# Antibody Fv variants against probable cold shock protein A

A lone tryptophan marked the binding site on probable cold shock protein A. It sat among phenylalanines on the face of a β-sheet, next to a loop carrying two glutamates and a lysine. All structures and binding changes described here were computed, and none was measured experimentally.

Target sequence: MPQGTVKWFNEEKGFGFITPDDGGKDLFVHFSAITGSTGFRTLQENQRVQFEVQASDRGPQAASVSVI

Starting design: VH: QVQLVQSGAEVKKPGASVKVSCKASGYTFTDYVINWMRQAPGQGLEWMGWIFVPWGLTKYADKFQGRVTFTLDTSISTAYMELSRLRSDDTAVYYCARENVDGTTGMEYWGQGTLVTVSS VL: DVVMTQSPLSLPVTLGQPASISCRSSQSLLLSNGNTYLHWYLQKPGQSPQLLIYKTSNRASGVPDRFSGSGSGTDFTLKISRVEAEDVGVYYCMQSGPDLSTFGQGTKLEIK

A model of the two together, with the target as the first chain:
């Protein structure tokens, strides 16, 4: 699975961006895409994550995001 | 310098729609959230919702769900708020405000306000 | 919905005296990241609102240090250590959260 680092995540609004390890475009992440957590669907700046990539009209977004 | 300049005052009849513009300058328009608020004469501030400009993601207050739409024209750095099926109690000054999303600092920059009057 | 209740709604103050405004939420504003998104705005007569305090206790740029914010959970306070004539206006607390944002009713500060 692709890996990256959380660039920022706004818990107040429930979205943010992930910088992928492969040097590609930053990926949009919505809180609903976060999986495997202890009940909190949030991320922290600089967290290491794994994810699937989904294309969209606005750019790539992350799916099935989990902290590693 | 950051500026948000709103469209001019509007007078509308009940049942009509209004579209208020908020033109941004002095920063990269596509990196922020735009909030919309209103204030009826002699009343307090009321939050209507926000739009995250890069993705067009919107959040609307429940009271306005189904009547309000936030849109963008990024080619002219402008956000829009459209409120439909106007009633007399929609008479208010409408504000846009910029909010930082990657280190929330509240709404530091506000537009000058747009008076919308709804009368028969 | 989160209801924000301000107290008092009207606050006449003598110049140079302290002032205190209370803001209570109907539920805790503490998020899982440890942050509390409770902000204070001042609307001076005839002006757009301006940010005073963000995230409970942080002063916005250019805000004098006589303004301070505090609180946690459901109870929040804005204090002005020494009221000046330019402080006249309506003060609003506002919560921002994952569901919705809401303002308090406002507190009108005026010089008596």
């Amino acid at each position: 699975m692709p890996q990256g680092t959380v660039k920022w995540f706004n818990e107040e609004k429930g979205f943010g961006f992930i910088t992928p390890d492969d040097g590609g475009k930053d990926l949009f992440v919505h809180f609903s895409a976060i999986t495997g957590s202890t009940g909190f669907r949030t991320l922290q700046e600089n967290q290491r994550v794994q994810f699937e990539v989904q294309a969209s009209d606005r750019g790539p977004q992350a799916a099935s995001v989990s902290v590693i | 310098q950051v500026q948000l300049v709103q469209s001019g005052a509007e007078v509308k009849k009940p049942g009509a729609s209004v579209k208020v513009s908020c033109k941004a300058s002095g920063y990269t328009f596509t990196d922020y959230v735009i909030n919309w608020m209103r204030q009826a004469p002699g009343q307090g501030l009321e939050w209507m919702g926000w739009i995250f400009v890069p993705w067009g993601l919107t959040k609307y207050a429940d009271k306005f769900q189904g009547r309000v739409t936030f849109t963008l024209d990024t080619s002219i750095s402008t956000a829009y708020m459209e409120l439909s099926r106007l009633r007399s109690d929609d008479t208010a000054v409408y504000y846009c405000a910029r909010e930082n999303v990657d280190g929330t600092t509240g709404m530091e920059y506000w537009g000058q306000g747009t008076l919308v009057t709804v009368s028969s | 919905d989160v209801v924000m209740t301000q107290s008092p709604l009207s606050l006449p103050v003598t110049l140079g005296q302290p002032a205190s405004i209370s803001c209570r939420s109907s539920q805790s504003l503490l998020l899982s990241n440890g942050n509390t998104y409770l902000h204070w705005y001042l609307q001076k007569p005839g002006q757009s609102p301006q940010l005073l305090i963000y995230k409970t206790s942080n002063r916005a740029s250019g805000v004098p240090d006589r303004f301070s914010g505090s609180g946690s959970g459901t109870d929040f306070t804005l204090k002005i250590s020494r009221v000046e004539a330019e402080d006249v206006g309506v003060y609003y607390c506002m919560q921002s959260g994952p569901d919705l944002s809401t303002f308090g009713q406002g507190t009108k500060l005026e010089i008596k």

Binder residues carry H: or L: for the heavy or light chain, and target residues have no prefix. Numbering is sequential along each chain. In the starting model, CDR-H2 covered the target's aromatic patch of Trp8, Phe15, Phe17 and Phe28, CDR-H3 reached Trp8, Asn10 and Lys13, and the light chain met Glu11 and Glu12.

## H:Asp102Lys

H:Asp102Lys, in CDR-H3, was predicted to strengthen binding and was carried forward. The aspartate had no consistent contact, whereas the lysine lay against Trp8, although H:Val33 lost touch with Lys13. A long, positive side chain probably suited the electron-rich indole better than a short acid did.

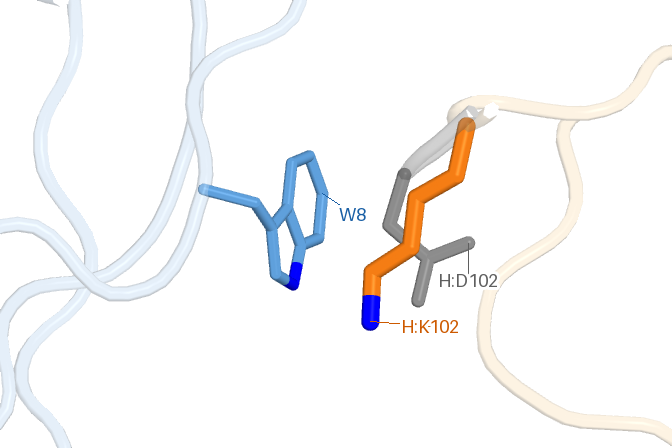
H:Asp102Lys beside Trp8, with the old side chain in gray, the new one in orange and the target residue in blue. In every panel, a dashed line is a polar contact in that particular model; the text goes by what most predictions agree on, which may be fewer bonds.

## H:Trp55Glu

Predicted binding weakened with H:Trp55Glu in CDR-H2. The tryptophan had rested on Phe17, Phe28 and Arg58, with a backbone hydrogen bond to Arg58. Glutamate kept only Phe17, and a nearby arginine apparently could not make an acid worthwhile on this aromatic surface.

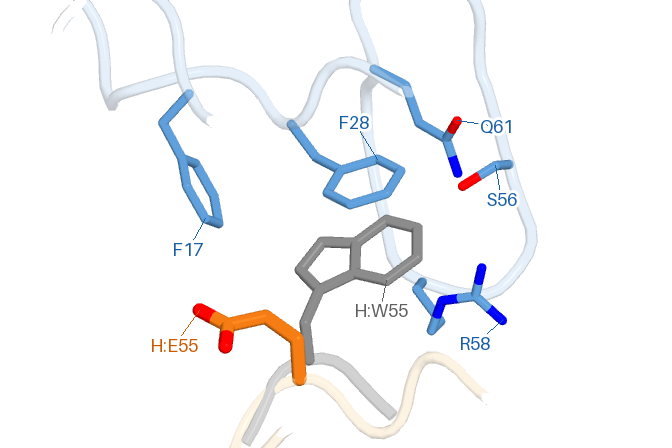
H:Trp55Glu with Phe17, Phe28 and Arg58.

## H:Thr105Arg

The CDR-H3 change H:Thr105Arg was predicted to weaken binding greatly. It traded threonine's hydrogen bond to Glu12 for salt bridges with Glu11 and Glu12. However, Glu12 lost its hydrogen bond with L:His39 and its packing against L:Ser96, suggesting that the bulky arginine disrupted a close fit despite its complementary charge.

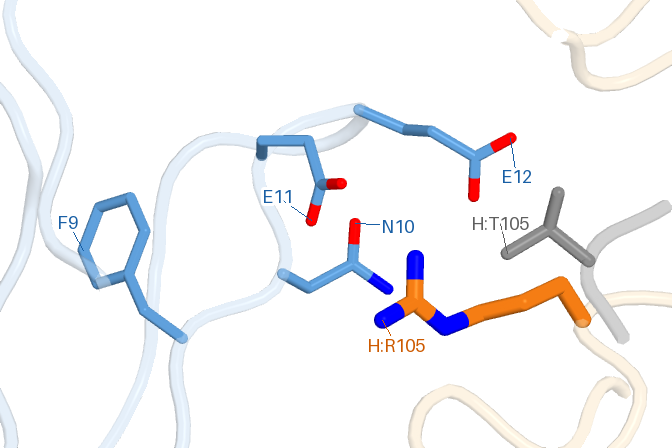
H:Thr105Arg near Asn10, Glu11 and Glu12.

## L:Pro98Tyr

L:Pro98Tyr, in CDR-L3, weakened predicted binding. Proline had touched the target's helical Phe31, but tyrosine found no lasting partner, and several contacts elsewhere rearranged. The compact proline may have both fitted Phe31 and held the loop in shape.

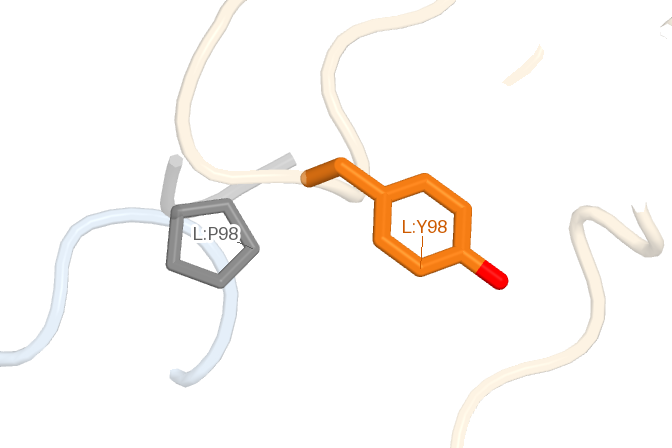
L:Pro98Tyr, with the old binder laid onto the new pose and no target residue near enough to draw.

## H:Pro54Trp and L:Asn35Tyr

Together, H:Pro54Trp in CDR-H2 and L:Asn35Tyr in CDR-L1 were predicted to strengthen binding, and both joined the best design so far. Where proline had made no stable contact, H:Trp54 met Phe17 and formed a backbone hydrogen bond to Arg58. Neither residue at L:35 engaged the target steadily. Wider coverage of the aromatic patch was a plausible explanation, but neither change was tested alone.

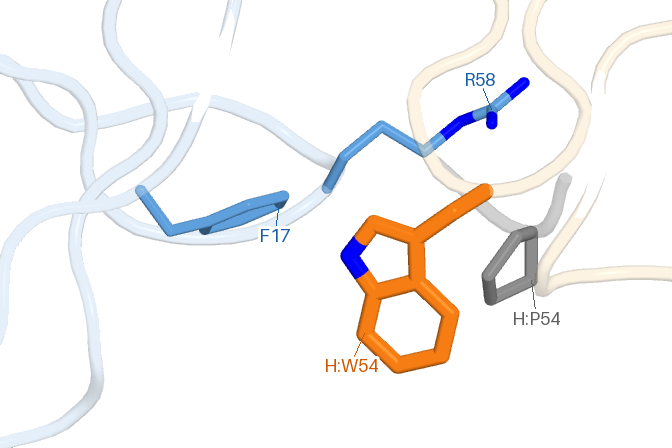
H:Pro54Trp with Phe17 and Arg58.

## L:Tyr37Trp

Predicted binding stayed about the same with L:Tyr37Trp in CDR-L1, so it was not kept. Tyrosine had touched Glu12, and the larger ring also reached Glu11 and Phe40. Meanwhile, L:Ser32 lost its hydrogen bonds to Glu11, perhaps cancelling the benefit.

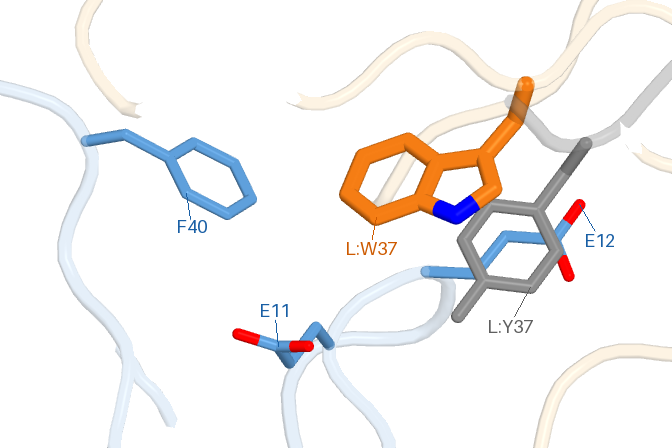
L:Tyr37Trp among Glu11, Glu12 and Phe40.

## H:Trp55Pro and L:Gly97Leu

Combining H:Trp55Pro with L:Gly97Leu in CDR-L3 was predicted to weaken binding. The binder shifted on the target, and proline retained Phe17 while giving up Phe28, Arg58 and Gly59. L:97 only grazed Glu12 before and after. Losing the indole could explain the result, though either change might have altered its loop's shape.

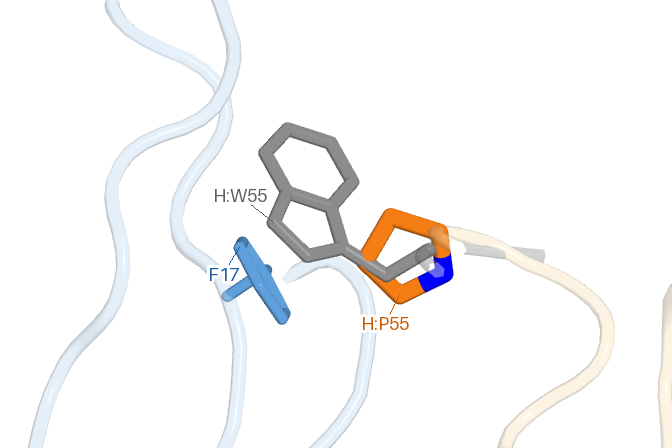
H:Trp55Pro beside Phe17, with the old binder laid onto the new pose.

## H:Trp50Arg

H:Trp50Arg, in CDR-H2, sharply weakened predicted binding. Tryptophan had lain against Lys13 and Phe15, while the variant could not be placed reliably on the target. An indole can suit both a lysine and a phenyl ring, whereas arginine would presumably bring a repelling charge toward Lys13.

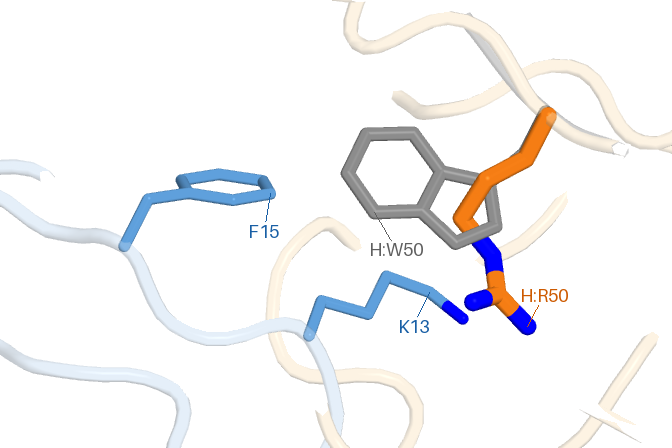
H:Trp50Arg laid onto the earlier design's pose, with Lys13 and Phe15.

## L:Tyr37Asn

L:Tyr37Asn made little difference to predicted binding and was left out. The smaller asparagine still touched Glu12, although L:Asn33 lost its hydrogen bonds to Glu11. This position did not seem to need a ring.

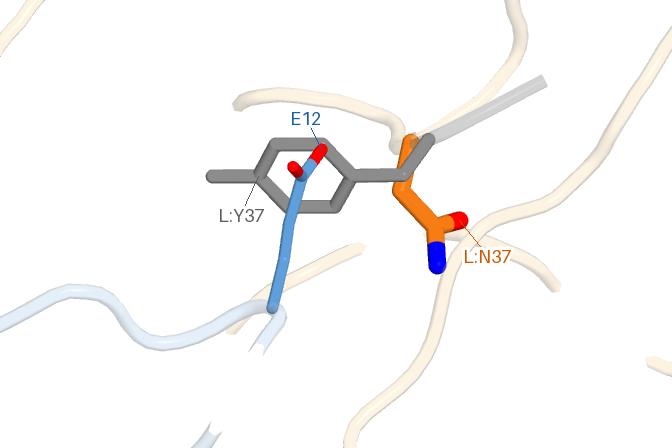
L:Tyr37Asn next to Glu12.

## H:Glu99Asp

Shortening a CDR-H3 acid through H:Glu99Asp left predicted binding essentially unchanged, and the glutamate stayed. Both acids packed against Lys13 and formed a salt bridge with it, and both sat near the like-charged Glu12. The balance of attraction and repulsion was apparently preserved.

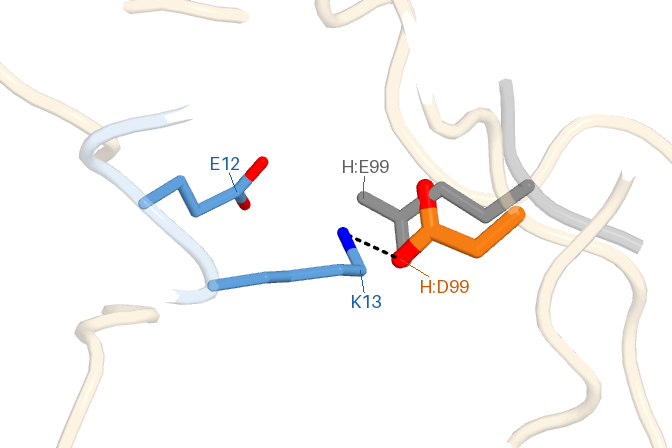
H:Glu99Asp with Glu12 and Lys13.

## H:Phe52Gly and H:Val101Leu

The variant carrying H:Phe52Gly in CDR-H2 and H:Val101Leu in CDR-H3 was predicted to bind far more weakly. Glycine kept none of the phenylalanine's contacts with Phe15, Phe17 and Phe28. Leucine retained Lys13, Phe15 and the backbone hydrogen bond to Asn10, but packed against Asn10 in place of Trp8. A gap over the aromatic patch seemed a likely cost, although the two effects could not be separated.

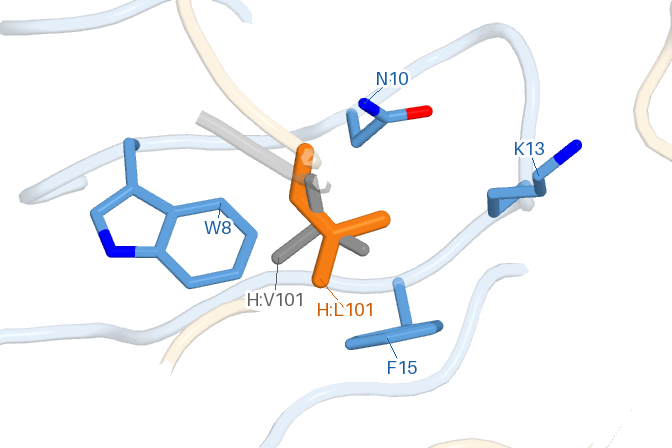
H:Val101Leu among Trp8, Asn10, Lys13 and Phe15.

## H:Phe52Tyr

With H:Phe52Tyr, predicted binding held roughly level, and the change was not adopted. Tyrosine covered the same phenylalanines and also touched Trp8. Keeping the ring appeared sufficient, with room for a hydroxyl but no clear reward for it.

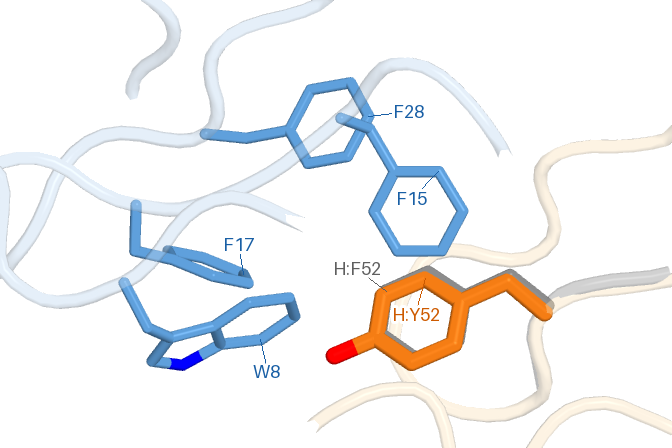
H:Phe52Tyr with Trp8, Phe15, Phe17 and Phe28.

## H:Trp55Arg and H:Glu99Asp

Pairing H:Trp55Arg with H:Glu99Asp weakened predicted binding. Arginine made hydrogen bonds to Ser56, Gln61 and the backbone of Arg58 and Gly59, but it left Phe17, and H:Trp54 lost its backbone hydrogen bond to Arg58. H:Glu99Asp preserved its contacts and had been neutral alone, so the arginine was probably responsible. The new polar contacts seemed a poor exchange for the indole's fit.

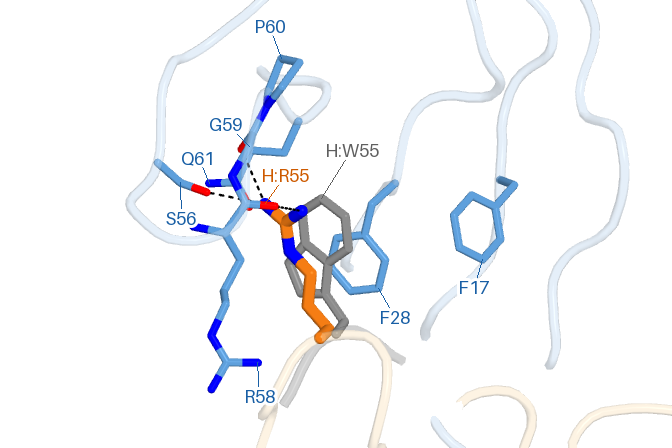
H:Trp55Arg with Phe17, Phe28, Ser56, Arg58, Gly59 and Gln61.

## H:Val53Gln

H:Val53Gln, in CDR-H2, was predicted to weaken binding. Valine had only brushed Arg58, while glutamine gained a backbone hydrogen bond to it, so the contacts did not explain the loss.

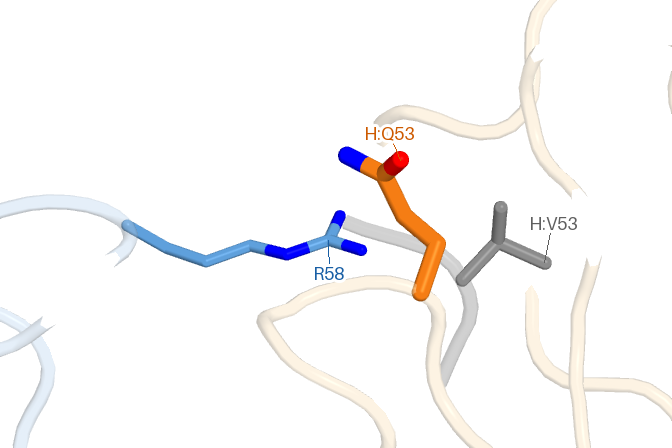
H:Val53Gln beside Arg58.

## L:Tyr37Arg

Predicted binding strengthened with L:Tyr37Arg, and this variant became the best design so far. Like tyrosine, arginine lay against Glu12. Hydrogen bonds appeared from H:Thr105 to Glu12 and from L:Ser32 to Gln44, while L:Asn33 lost contacts with Glu11. Since tryptophan and asparagine had been neutral here, positive charge near the acidic loop was a reasonable explanation, though no salt bridge was modelled for the arginine.

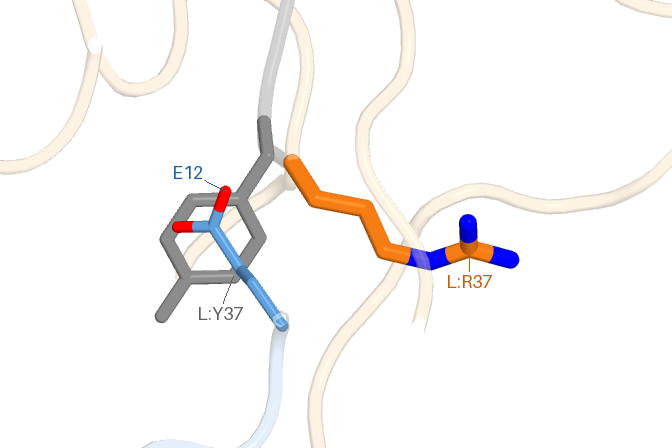
L:Tyr37Arg next to Glu12.

## L:Ser32Asn

The CDR-L1 change L:Ser32Asn had no appreciable effect on predicted binding and was not retained. Asparagine kept the backbone hydrogen bond to Glu11 but exchanged serine's other bonds, to Glu11 and Gln44, for one to Thr42 and contact with Phe40. It looked like an even trade.

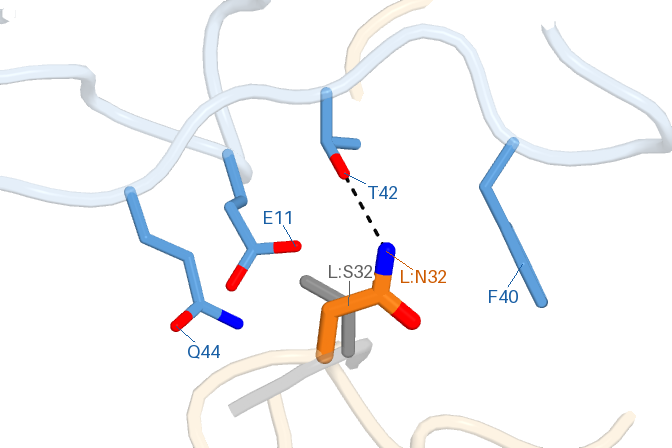
L:Ser32Asn among Glu11, Phe40, Thr42 and Gln44.

## H:Trp50Lys and L:Leu31Asn

H:Trp50Lys together with L:Leu31Asn in CDR-L1 was predicted to weaken binding severely. The tryptophan had contacted Lys13 and Phe15, and the leucine had touched Glu11, but the variant gave no dependable binding geometry. This echoed the earlier positive charge at H:50, although L:Leu31Asn may also have contributed.

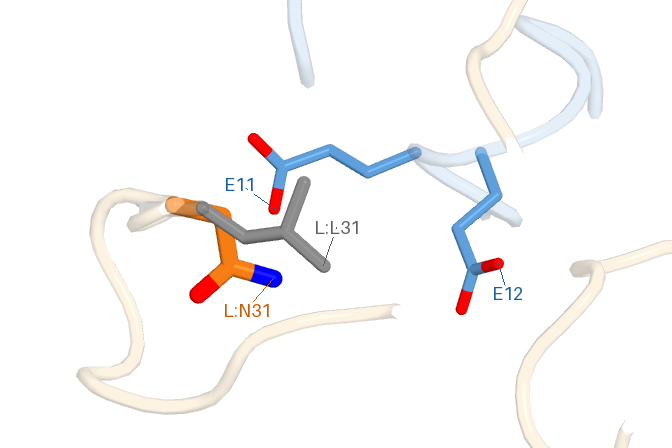
L:Leu31Asn with Glu11 and Glu12, the variant laid onto the earlier design's pose.

## H:Trp55Tyr and H:Asn100Thr

Weaker binding was predicted for H:Trp55Tyr combined with H:Asn100Thr in CDR-H3. Tyrosine still met Phe28 and Arg58 but lost Phe17, Gly59 and Pro60, and the backbone hydrogen bonds from H:54 and H:55 to Arg58 disappeared. H:100 remained in marginal contact with Asn10. The smaller ring may have spanned too little of the surface, but its effect was not isolated.

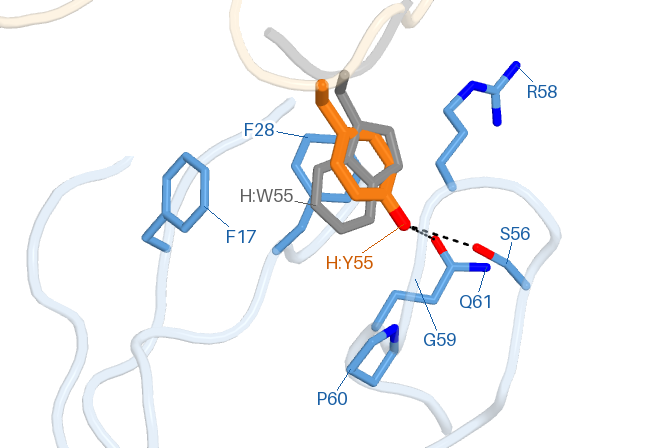
H:Trp55Tyr with Phe17, Phe28, Arg58, Gly59 and Pro60.

## The resulting design

The best design overall combined H:Asp102Lys, H:Pro54Trp, L:Asn35Tyr and L:Tyr37Arg. It was predicted to bind far more strongly than the start, with a confidently modelled interface.

Final design: VH: QVQLVQSGAEVKKPGASVKVSCKASGYTFTDYVINWMRQAPGQGLEWMGWIFVWWGLTKYADKFQGRVTFTLDTSISTAYMELSRLRSDDTAVYYCARENVKGTTGMEYWGQGTLVTVSS VL: DVVMTQSPLSLPVTLGQPASISCRSSQSLLLSNGYTRLHWYLQKPGQSPQLLIYKTSNRASGVPDRFSGSGSGTDFTLKISRVEAEDVGVYYCMQSGPDLSTFGQGTKLEIK

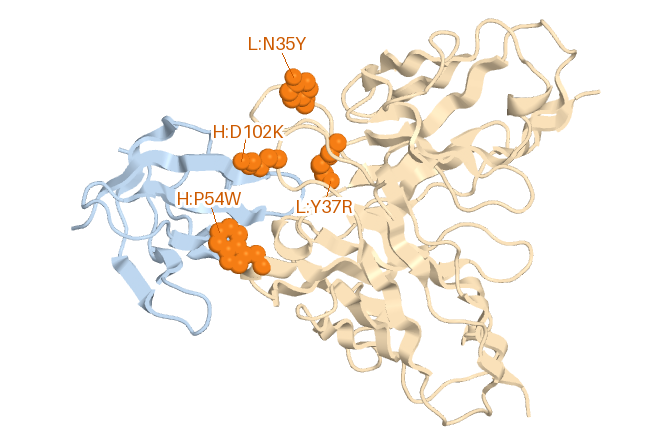
The whole final complex, with the target in pale blue, the binder in pale orange and the side chains that differ from the start as orange spheres.

## What this target wanted from a binder

The predictions favored an aromatic CDR-H2 over the target's sheet: tryptophan at H:50 against Lys13 and Phe15, phenylalanine or tyrosine at H:52 over the phenylalanine cluster, and tryptophan at H:55 reaching from Phe17 and Phe28 to the Arg58 loop. Another tryptophan at H:54 was favored in combination with L:Tyr35.

Around that core, they favored lysine at H:102 against Trp8 and arginine at L:37 beside Glu12. Either acid served at H:99 opposite Lys13, as did serine or asparagine at L:32. The compact H:Val53, H:Thr105 and L:Pro98 each fared better than the larger replacement tried.

The changes to avoid, on these predictions, were those that stripped rings from the core, put positive charge at H:50 or placed arginine at H:105. Extra hydrogen bonds and salt bridges did not ensure stronger predicted binding, particularly when existing packing was lost along the way.